# Side-chain substitutions in a minibinder against a Bacteroidales specificity protein

The target was a type I restriction-modification DNA specificity domain-containing protein from Bacteroidales, possibly represented here by a single domain.

Target sequence: MGYLDDYMFDGEYITWTTDGANAGTVFYRKGKFNCTNVCGTLKIQPKFGCYFVSLVLQQATQKYVSFNLANPKLMNNIMASIKIKMPDIEMQKQLSKIFQTLDSCLLVHQRTCDMYSREKQYLLCQMFI

Starting binder, 63 residues: NEIEIKFEDDDDDLIALMERAAKRLQALIFFFSGKDSPNSRKIAEALKKLLKKLKESYKRIRK

Folding the sequences together gives this model.
Amino acid sequence: MGYLDDYMFDGEYITWTTDGANAGTVFYRKGKFNCTNVCGTLKIQPKFGCYFVSLVLQQATQKYVSFNLANPKLMNNIMASIKIKMPDIEMQKQLSKIFQTLDSCLLVHQRTCDMYSREKQYLLCQMFI
Amino acid sequence: NEIEIKFEDDDDDLIALMERAAKRLQALIFFFSGKDSPNSRKIAEALKKLLKKLKESYKRIRK
Repeated sequence: MGYLDDYMFDGEYITWTTDGANAGTVFYRKGKFNCTNVCGTLKIQPKFGCYFVSLVLQQATQKYVSFNLANPKLMNNIMASIKIKMPDIEMQKQLSKIFQTLDSCLLVHQRTCDMYSREKQYLLCQMFI
Repeated sequence: NEIEIKFEDDDDDLIALMERAAKRLQALIFFFSGKDSPNSRKIAEALKKLLKKLKESYKRIRK
């Protein structure tokens, strides 16, 4: 990541990984960013919540990823064919808040597990000295 | 090369997303309820409220 303001995109987008082990993974992007040649972009209509669309789309893409022995793919033509249902904008806002809060709690859970792993390692080391 | 998302009346993916979230919330509630810590109890209580809101939204979507 460079320190220069060099970017190809600015705004709210949904991106996905087109090729590789993580093909079909969907990301919400806000602000300035670049895409690689294995990264697709979507821009959605303003009447939809971009973040919440990204969540539903992440759920939807998994059944469309082509698997082969060398390189899983989700290409532009397949992504363009995916159809999802969205609730009204007020429900999208409510659900987005729920999912954002869930993400925060998952982060705390990860930190808690990391702390216990460090405690276990410390105690095991003291038992064997 | 932007791609426009298409929409239709089949809500299978939305429902699956919400059901997965509910399972994750239930697992997190179990995890933090089992910890002997004031912070963990606060997190567990917040997660129970969140699950209630998710269930309310789920019922509205399914009608």

The site combined a helical surface, including target F52, V56, L95, I98, F99, L102 and L106, with strand and loop residues around target L42 and I84. The starting binder laid two helices against the former and an N-terminal loop along the latter. All structures and binding effects described here were computed, and none was measured. Substitutions always refer to the binder, and each variant was built from and compared with the current lead, initially the starting design.

## 1. E4S, I5V, L14F and F31Q

This variant was predicted to bind far more weakly and had no reliable docked structure. In the lead's loop, E4 hydrogen-bonded to target Q45 and I5 touched target L42, I44 and I84. In helix 1, L14 met target F52 and P87, while F31 met target H109, T112 and C113. Shortening two side chains, enlarging one and making another polar could each have disturbed the fit, so no single cause could be assigned.

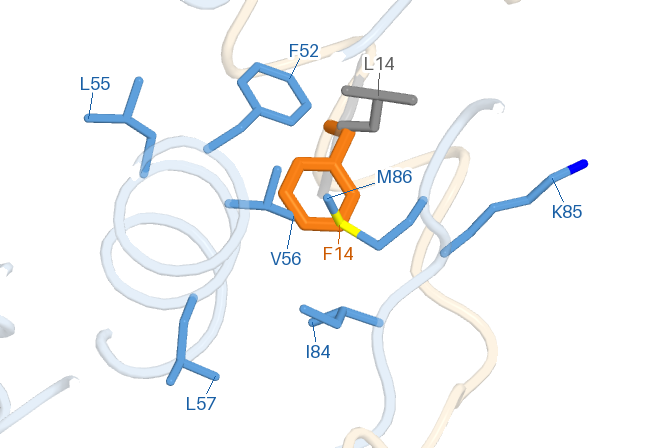
L14F overlaid on the lead's pose near target F52, V56 and I84, with the old side chain gray, the new one orange and target residues blue. Throughout, dashed lines are the polar contacts of just the one model drawn; the text goes by what most predictions agree on, which may be fewer bonds.

## 2. L54Y

L54Y underperformed severely in silico, and the model could not place the binder with confidence. L54, in helix 2, had rested against target I98. Tyrosine's rigid ring and polar hydroxyl may have been difficult to accommodate on this aliphatic surface.

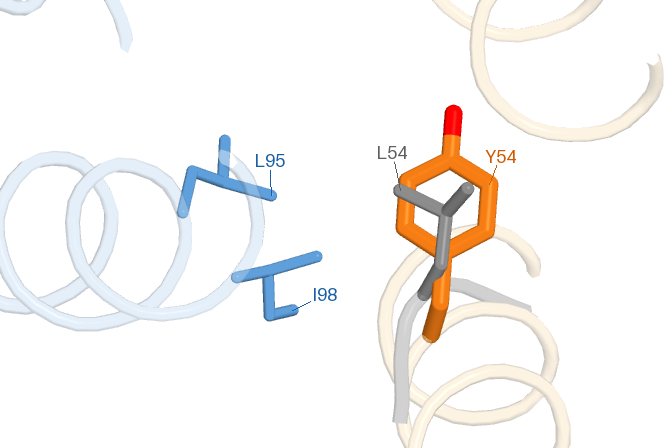
L54Y superposed on the lead's pose beside target L95 and I98.

## 3. L28I and L50A

With L28I and L50A, the binder was much less likely to bind, by the model, and lacked a dependable pose. L28 in helix 1 had contacted target L106 and H109, and L50 in helix 2 had covered target I98, T101 and L102. Isoleucine branches close to the backbone and alanine leaves little side chain to bury, so either could have loosened the packing.

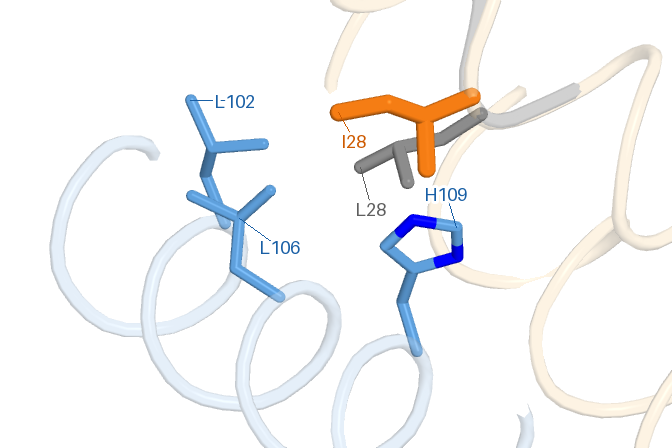
L28I laid onto the lead's pose with target L102, L106 and H109.

## 4. D13P

D13P was predicted to be helpful and became the current lead. Near the start of helix 1, D13 had touched target A60 and formed a salt bridge with target K63. Proline gave up that bridge but nestled against target V56, Q59, A60 and I84. Its compact nonpolar ring probably suited this patch, and a helix's first turn readily accepts proline. The gain came despite the loop losing hydrogen bonds to target Q45 and A80 and a contact with target N76.

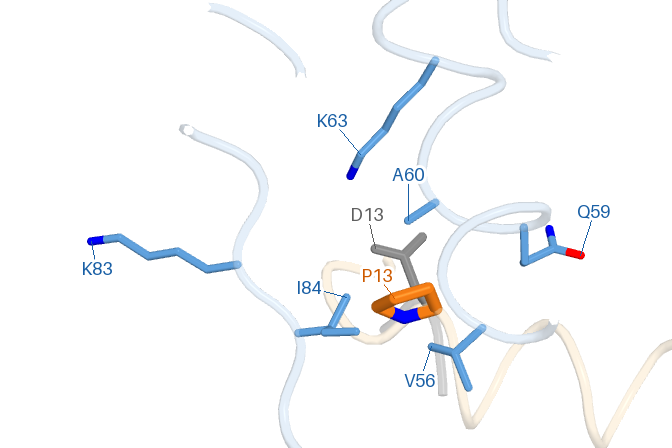
D13P among target V56, Q59, A60, K63 and I84.

## 5. L54F

L54F was markedly inferior by the score. Whereas leucine touched target I98, phenylalanine also reached target L95 and F99, but the binder shifted. Binder L17 and F31 gained contacts, while binder R24 lost target L106. Since tyrosine had also fared badly, aromatic bulk seemed a likelier problem here than the hydroxyl alone.

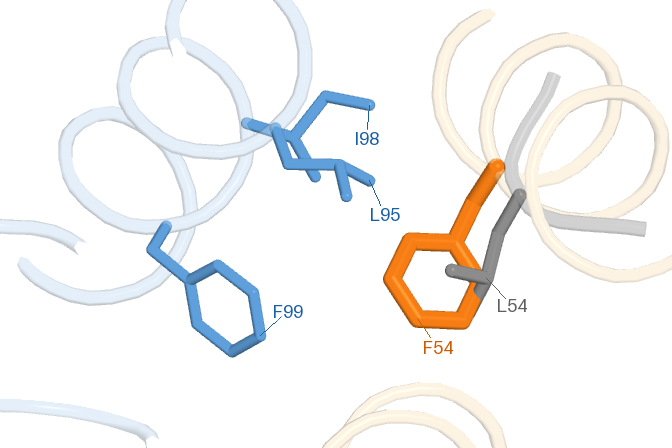
L54F beside target L95, I98 and F99.

## 6. P13Y

The model predicted much weaker binding for P13Y and gave no trustworthy complex. Proline had fitted against target V56, Q59, A60 and I84. Tyrosine may have been too large for that space, and it also removed proline's backbone constraint.

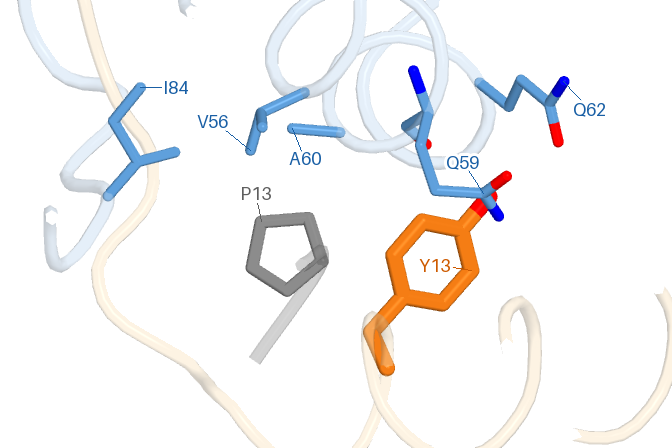
P13Y overlaid on the lead's pose near target V56, Q59, A60 and I84.

## 7. P13W and M18L

Together, P13W and M18L were predicted to be very harmful, leaving the binder's placement uncertain. In helix 1, P13 had occupied the patch around target V56 and A60, and M18 had touched target L95. Given the tyrosine result, the still larger tryptophan was the more plausible cause, although neither substitution was isolated.

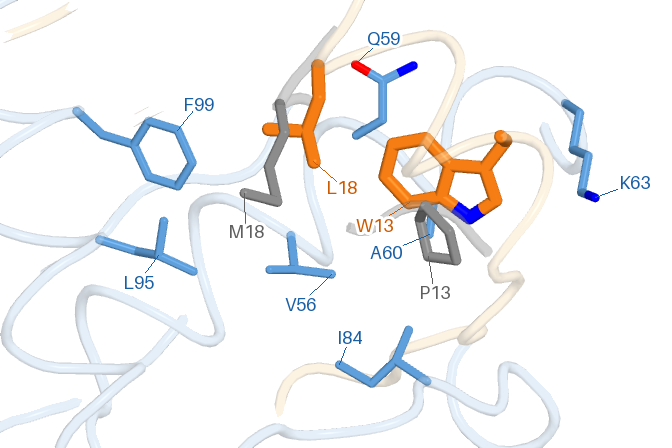
P13W and M18L on the lead's pose, with target V56, A60, I84, L95 and F99.

## 8. F31Y

F31Y was predicted to be harmless but no improvement, and was not kept. Both rings lay against target H109 from the far end of helix 1. The added hydroxyl apparently neither disrupted this contact nor found a useful partner.

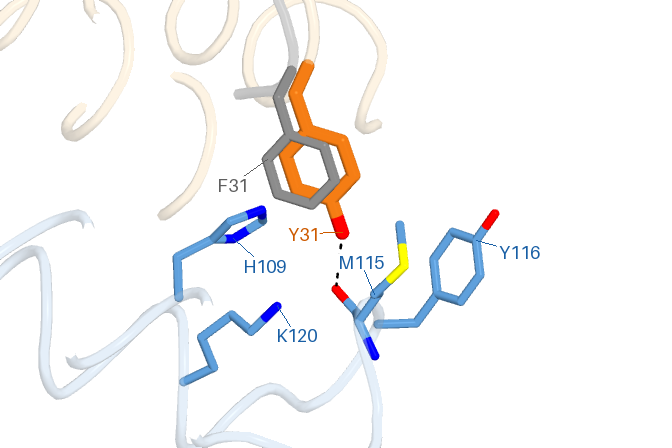
F31Y with target H109, M115, Y116 and K120.

## 9. N39E

N39E was about level with the current lead by the score and was not adopted. N39, in helix 2, only grazed target Q121 and Y122. Glutamate made no persistent target contact, and the binder shifted, suggesting that little depended on this side chain in that lead.

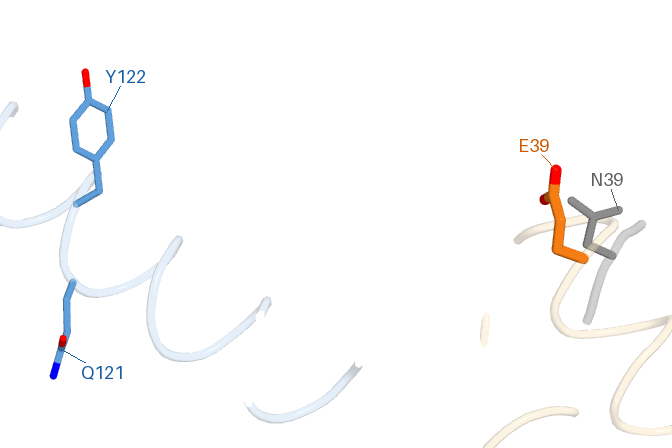
N39E near target Q121 and Y122.

## 10. L17E, L28F, K42R and L50R

This combination greatly underperformed in silico. In helix 1, L17 had contacted target L55, V56 and F99, and L28 target L106 and H109. In helix 2, K42 had touched target C125, and L50 target I98 and T101. The variant's binding mode was uncertain. Burying charges at binder positions 17 and 50 would be costly on these largely nonpolar surfaces, though the other two substitutions could have contributed.

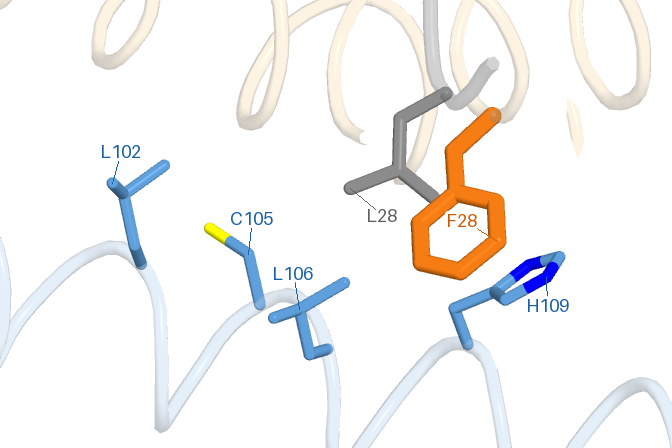
L28F beside target L102, C105, L106 and H109.

## 11. S57V and I61W

The binder carrying S57V and I61W was about as likely to bind as the current lead, by the model, and was set aside. Near the end of helix 2, valine kept serine's contacts with target M91 and L95 but replaced its hydrogen bond to target Q94 with packing. Tryptophan extended the isoleucine's contact with target M91 to target K85, M86 and P87. Binder R60 gained a hydrogen bond to target Q94, while binder L14 lost target V56, so gains and losses may have canceled.

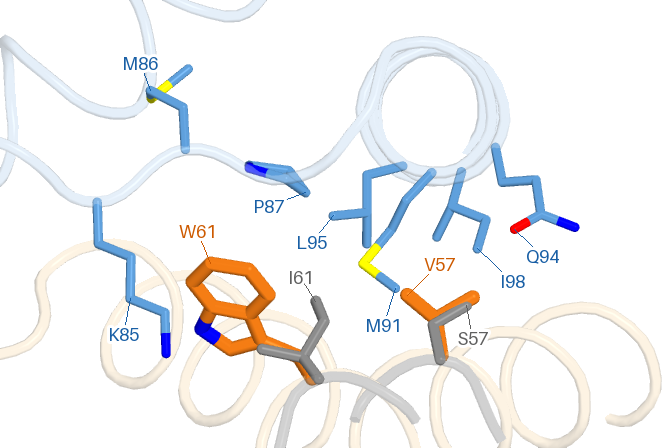
S57V and I61W with target K85, M86, P87, M91, Q94 and L95.

## 12. A21F

A21F was predicted to weaken binding substantially. Alanine in the middle of helix 1 had touched target F99, and phenylalanine reached target L102 as well. Binder L50 also gained target L102, but binder R24 lost target L106, as it had with L54F. The ring may have acted as a wedge where the helix needed to lie close to the target.

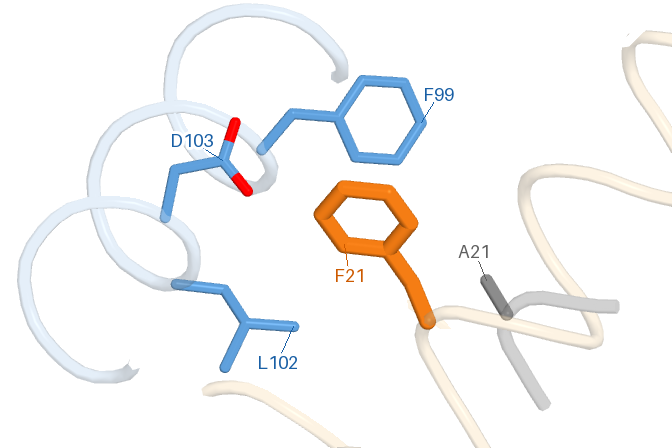
A21F next to target F99, L102 and D103.

## 13. P13D, M18V, F31Y and F32P

These four helix 1 substitutions were far inferior by the score and yielded no credible docking. The lead's P13 had met the patch around target V56, while M18, F31 and F32 had touched target L95, H109 and L124, respectively. P13D reversed an earlier gain, valine favors helices less than methionine, and a proline late in a helix can break it. F31Y had been neutral alone, making the other three likelier causes.

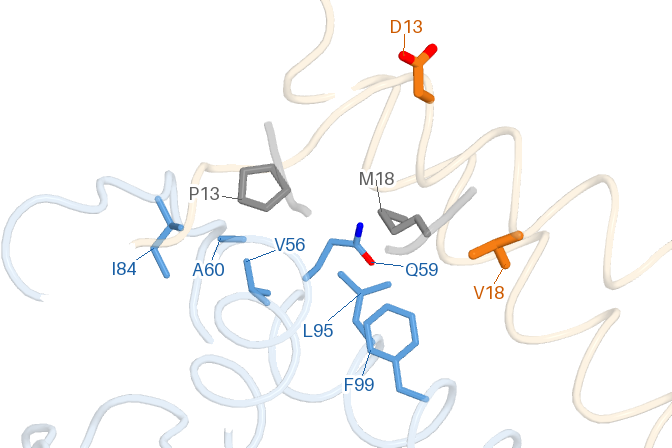
P13D and M18V superposed on the lead's pose near target V56, A60, I84, L95 and F99.

## 14. E2P and E4M

The E2P and E4M variant outperformed the current lead in silico and replaced it. Neither loop position held a stable target contact before or after, so the contacts did not explain the gain. Removing two negative charges from an acidic segment, or stiffening it with proline, might have helped.

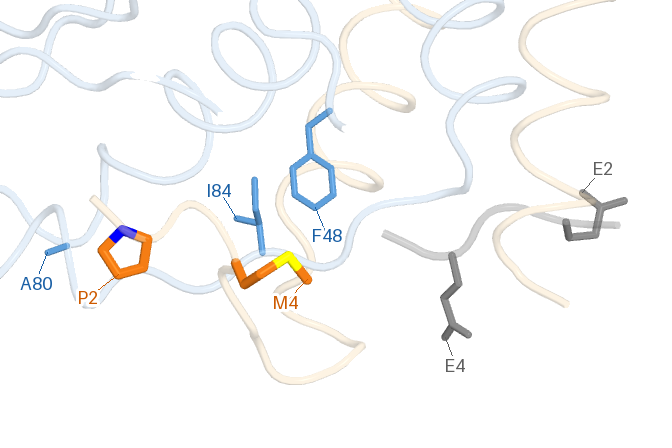
E2P and E4M with target F48, A80 and I84, the old binder laid onto the new pose.

## 15. K6N, E8G, M18L and A21G

This variant was predicted to bind more tightly and became the current lead. In the loop, N6 only brushed target I82, K83 and I84, as lysine had. G8 formed a backbone hydrogen bond with target I84, whereas E8 had lacked a lasting contact in the preceding lead. In helix 1, L18 added target F99 to methionine's contact with target L95, while G21 approached target F99 and L102 only lightly. Binder P2 gained target F9, Y13 and T41, and binder A16 lost target Q59.

Glycine's flexibility may have helped the loop pair with the target backbone, and leucine may have filled the space near target F99 better. No substitution could be credited individually, but the result strengthened the suspicion that tryptophan had been the problem in variant 7.

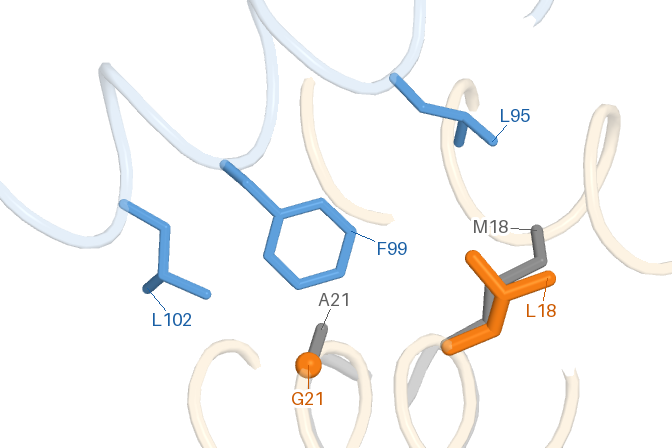
M18L and A21G beside target L95, F99 and L102.

## 16. K53L

K53L left predicted binding essentially unchanged and was not retained. Lysine and leucine at this helix 2 position both merely skimmed target Q94 and I98. Although binder L47 gained a contact with target C105, the leucine itself probably buried too little surface to matter.

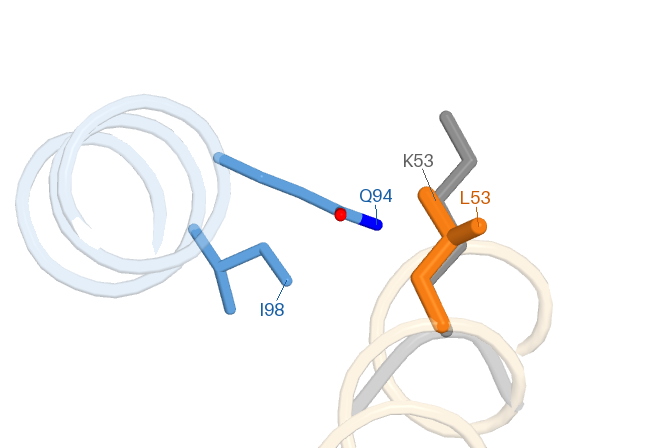
K53L near target Q94 and I98.

## The final design and what the predictions favored

Variant 15 was the best overall, carrying E2P, E4M, K6N, E8G, D13P, M18L and A21G. It was far superior to the starting design by the score, and its interface was predicted with confidence.

Final sequence: NPIMINFGDDDDPLIALLERGAKRLQALIFFFSGKDSPNSRKIAEALKKLLKKLKESYKRIRK

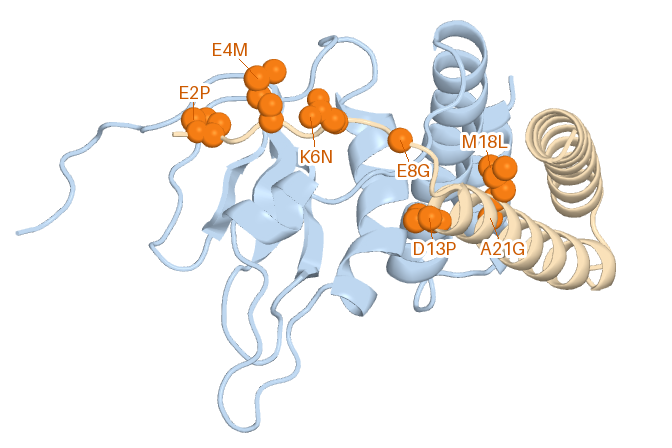
The final complex, with the target pale blue, the binder pale orange and side chains differing from the start as orange spheres.

The predictions favored an aliphatic core on the target's helical surface. Binder L14 and L17 covered the region around target F52 and V56, L18 and L54 the region spanning target L95, I98 and F99, L28 target L106 and H109, and L50 target I98 and T101. Of these, only position 54 was tested alone. Compact residues suited the close approaches: proline at binder position 13 against target A60 and I84, and alanine or glycine at position 21 near target F99.

The favored loop combined hydrophobic packing with backbone pairing. Binder P2 met target F9, Y13 and T41, binder I3 target W16, L42 and M79, and binder F7 target V53, I84 and M86. Binder I3, G8 and D10 hydrogen-bonded to the target backbone, and D10 formed a salt bridge with target K63. Binder positions 31, 39, 53, 57 and 61 accepted some change without predicted benefit.

The predictions argued most clearly against aromatic side chains at binder positions 13, 21 and 54, even where they added contacts. Less directly, they disfavored charge at positions 17 and 50, truncation at position 50 and proline late in helix 1.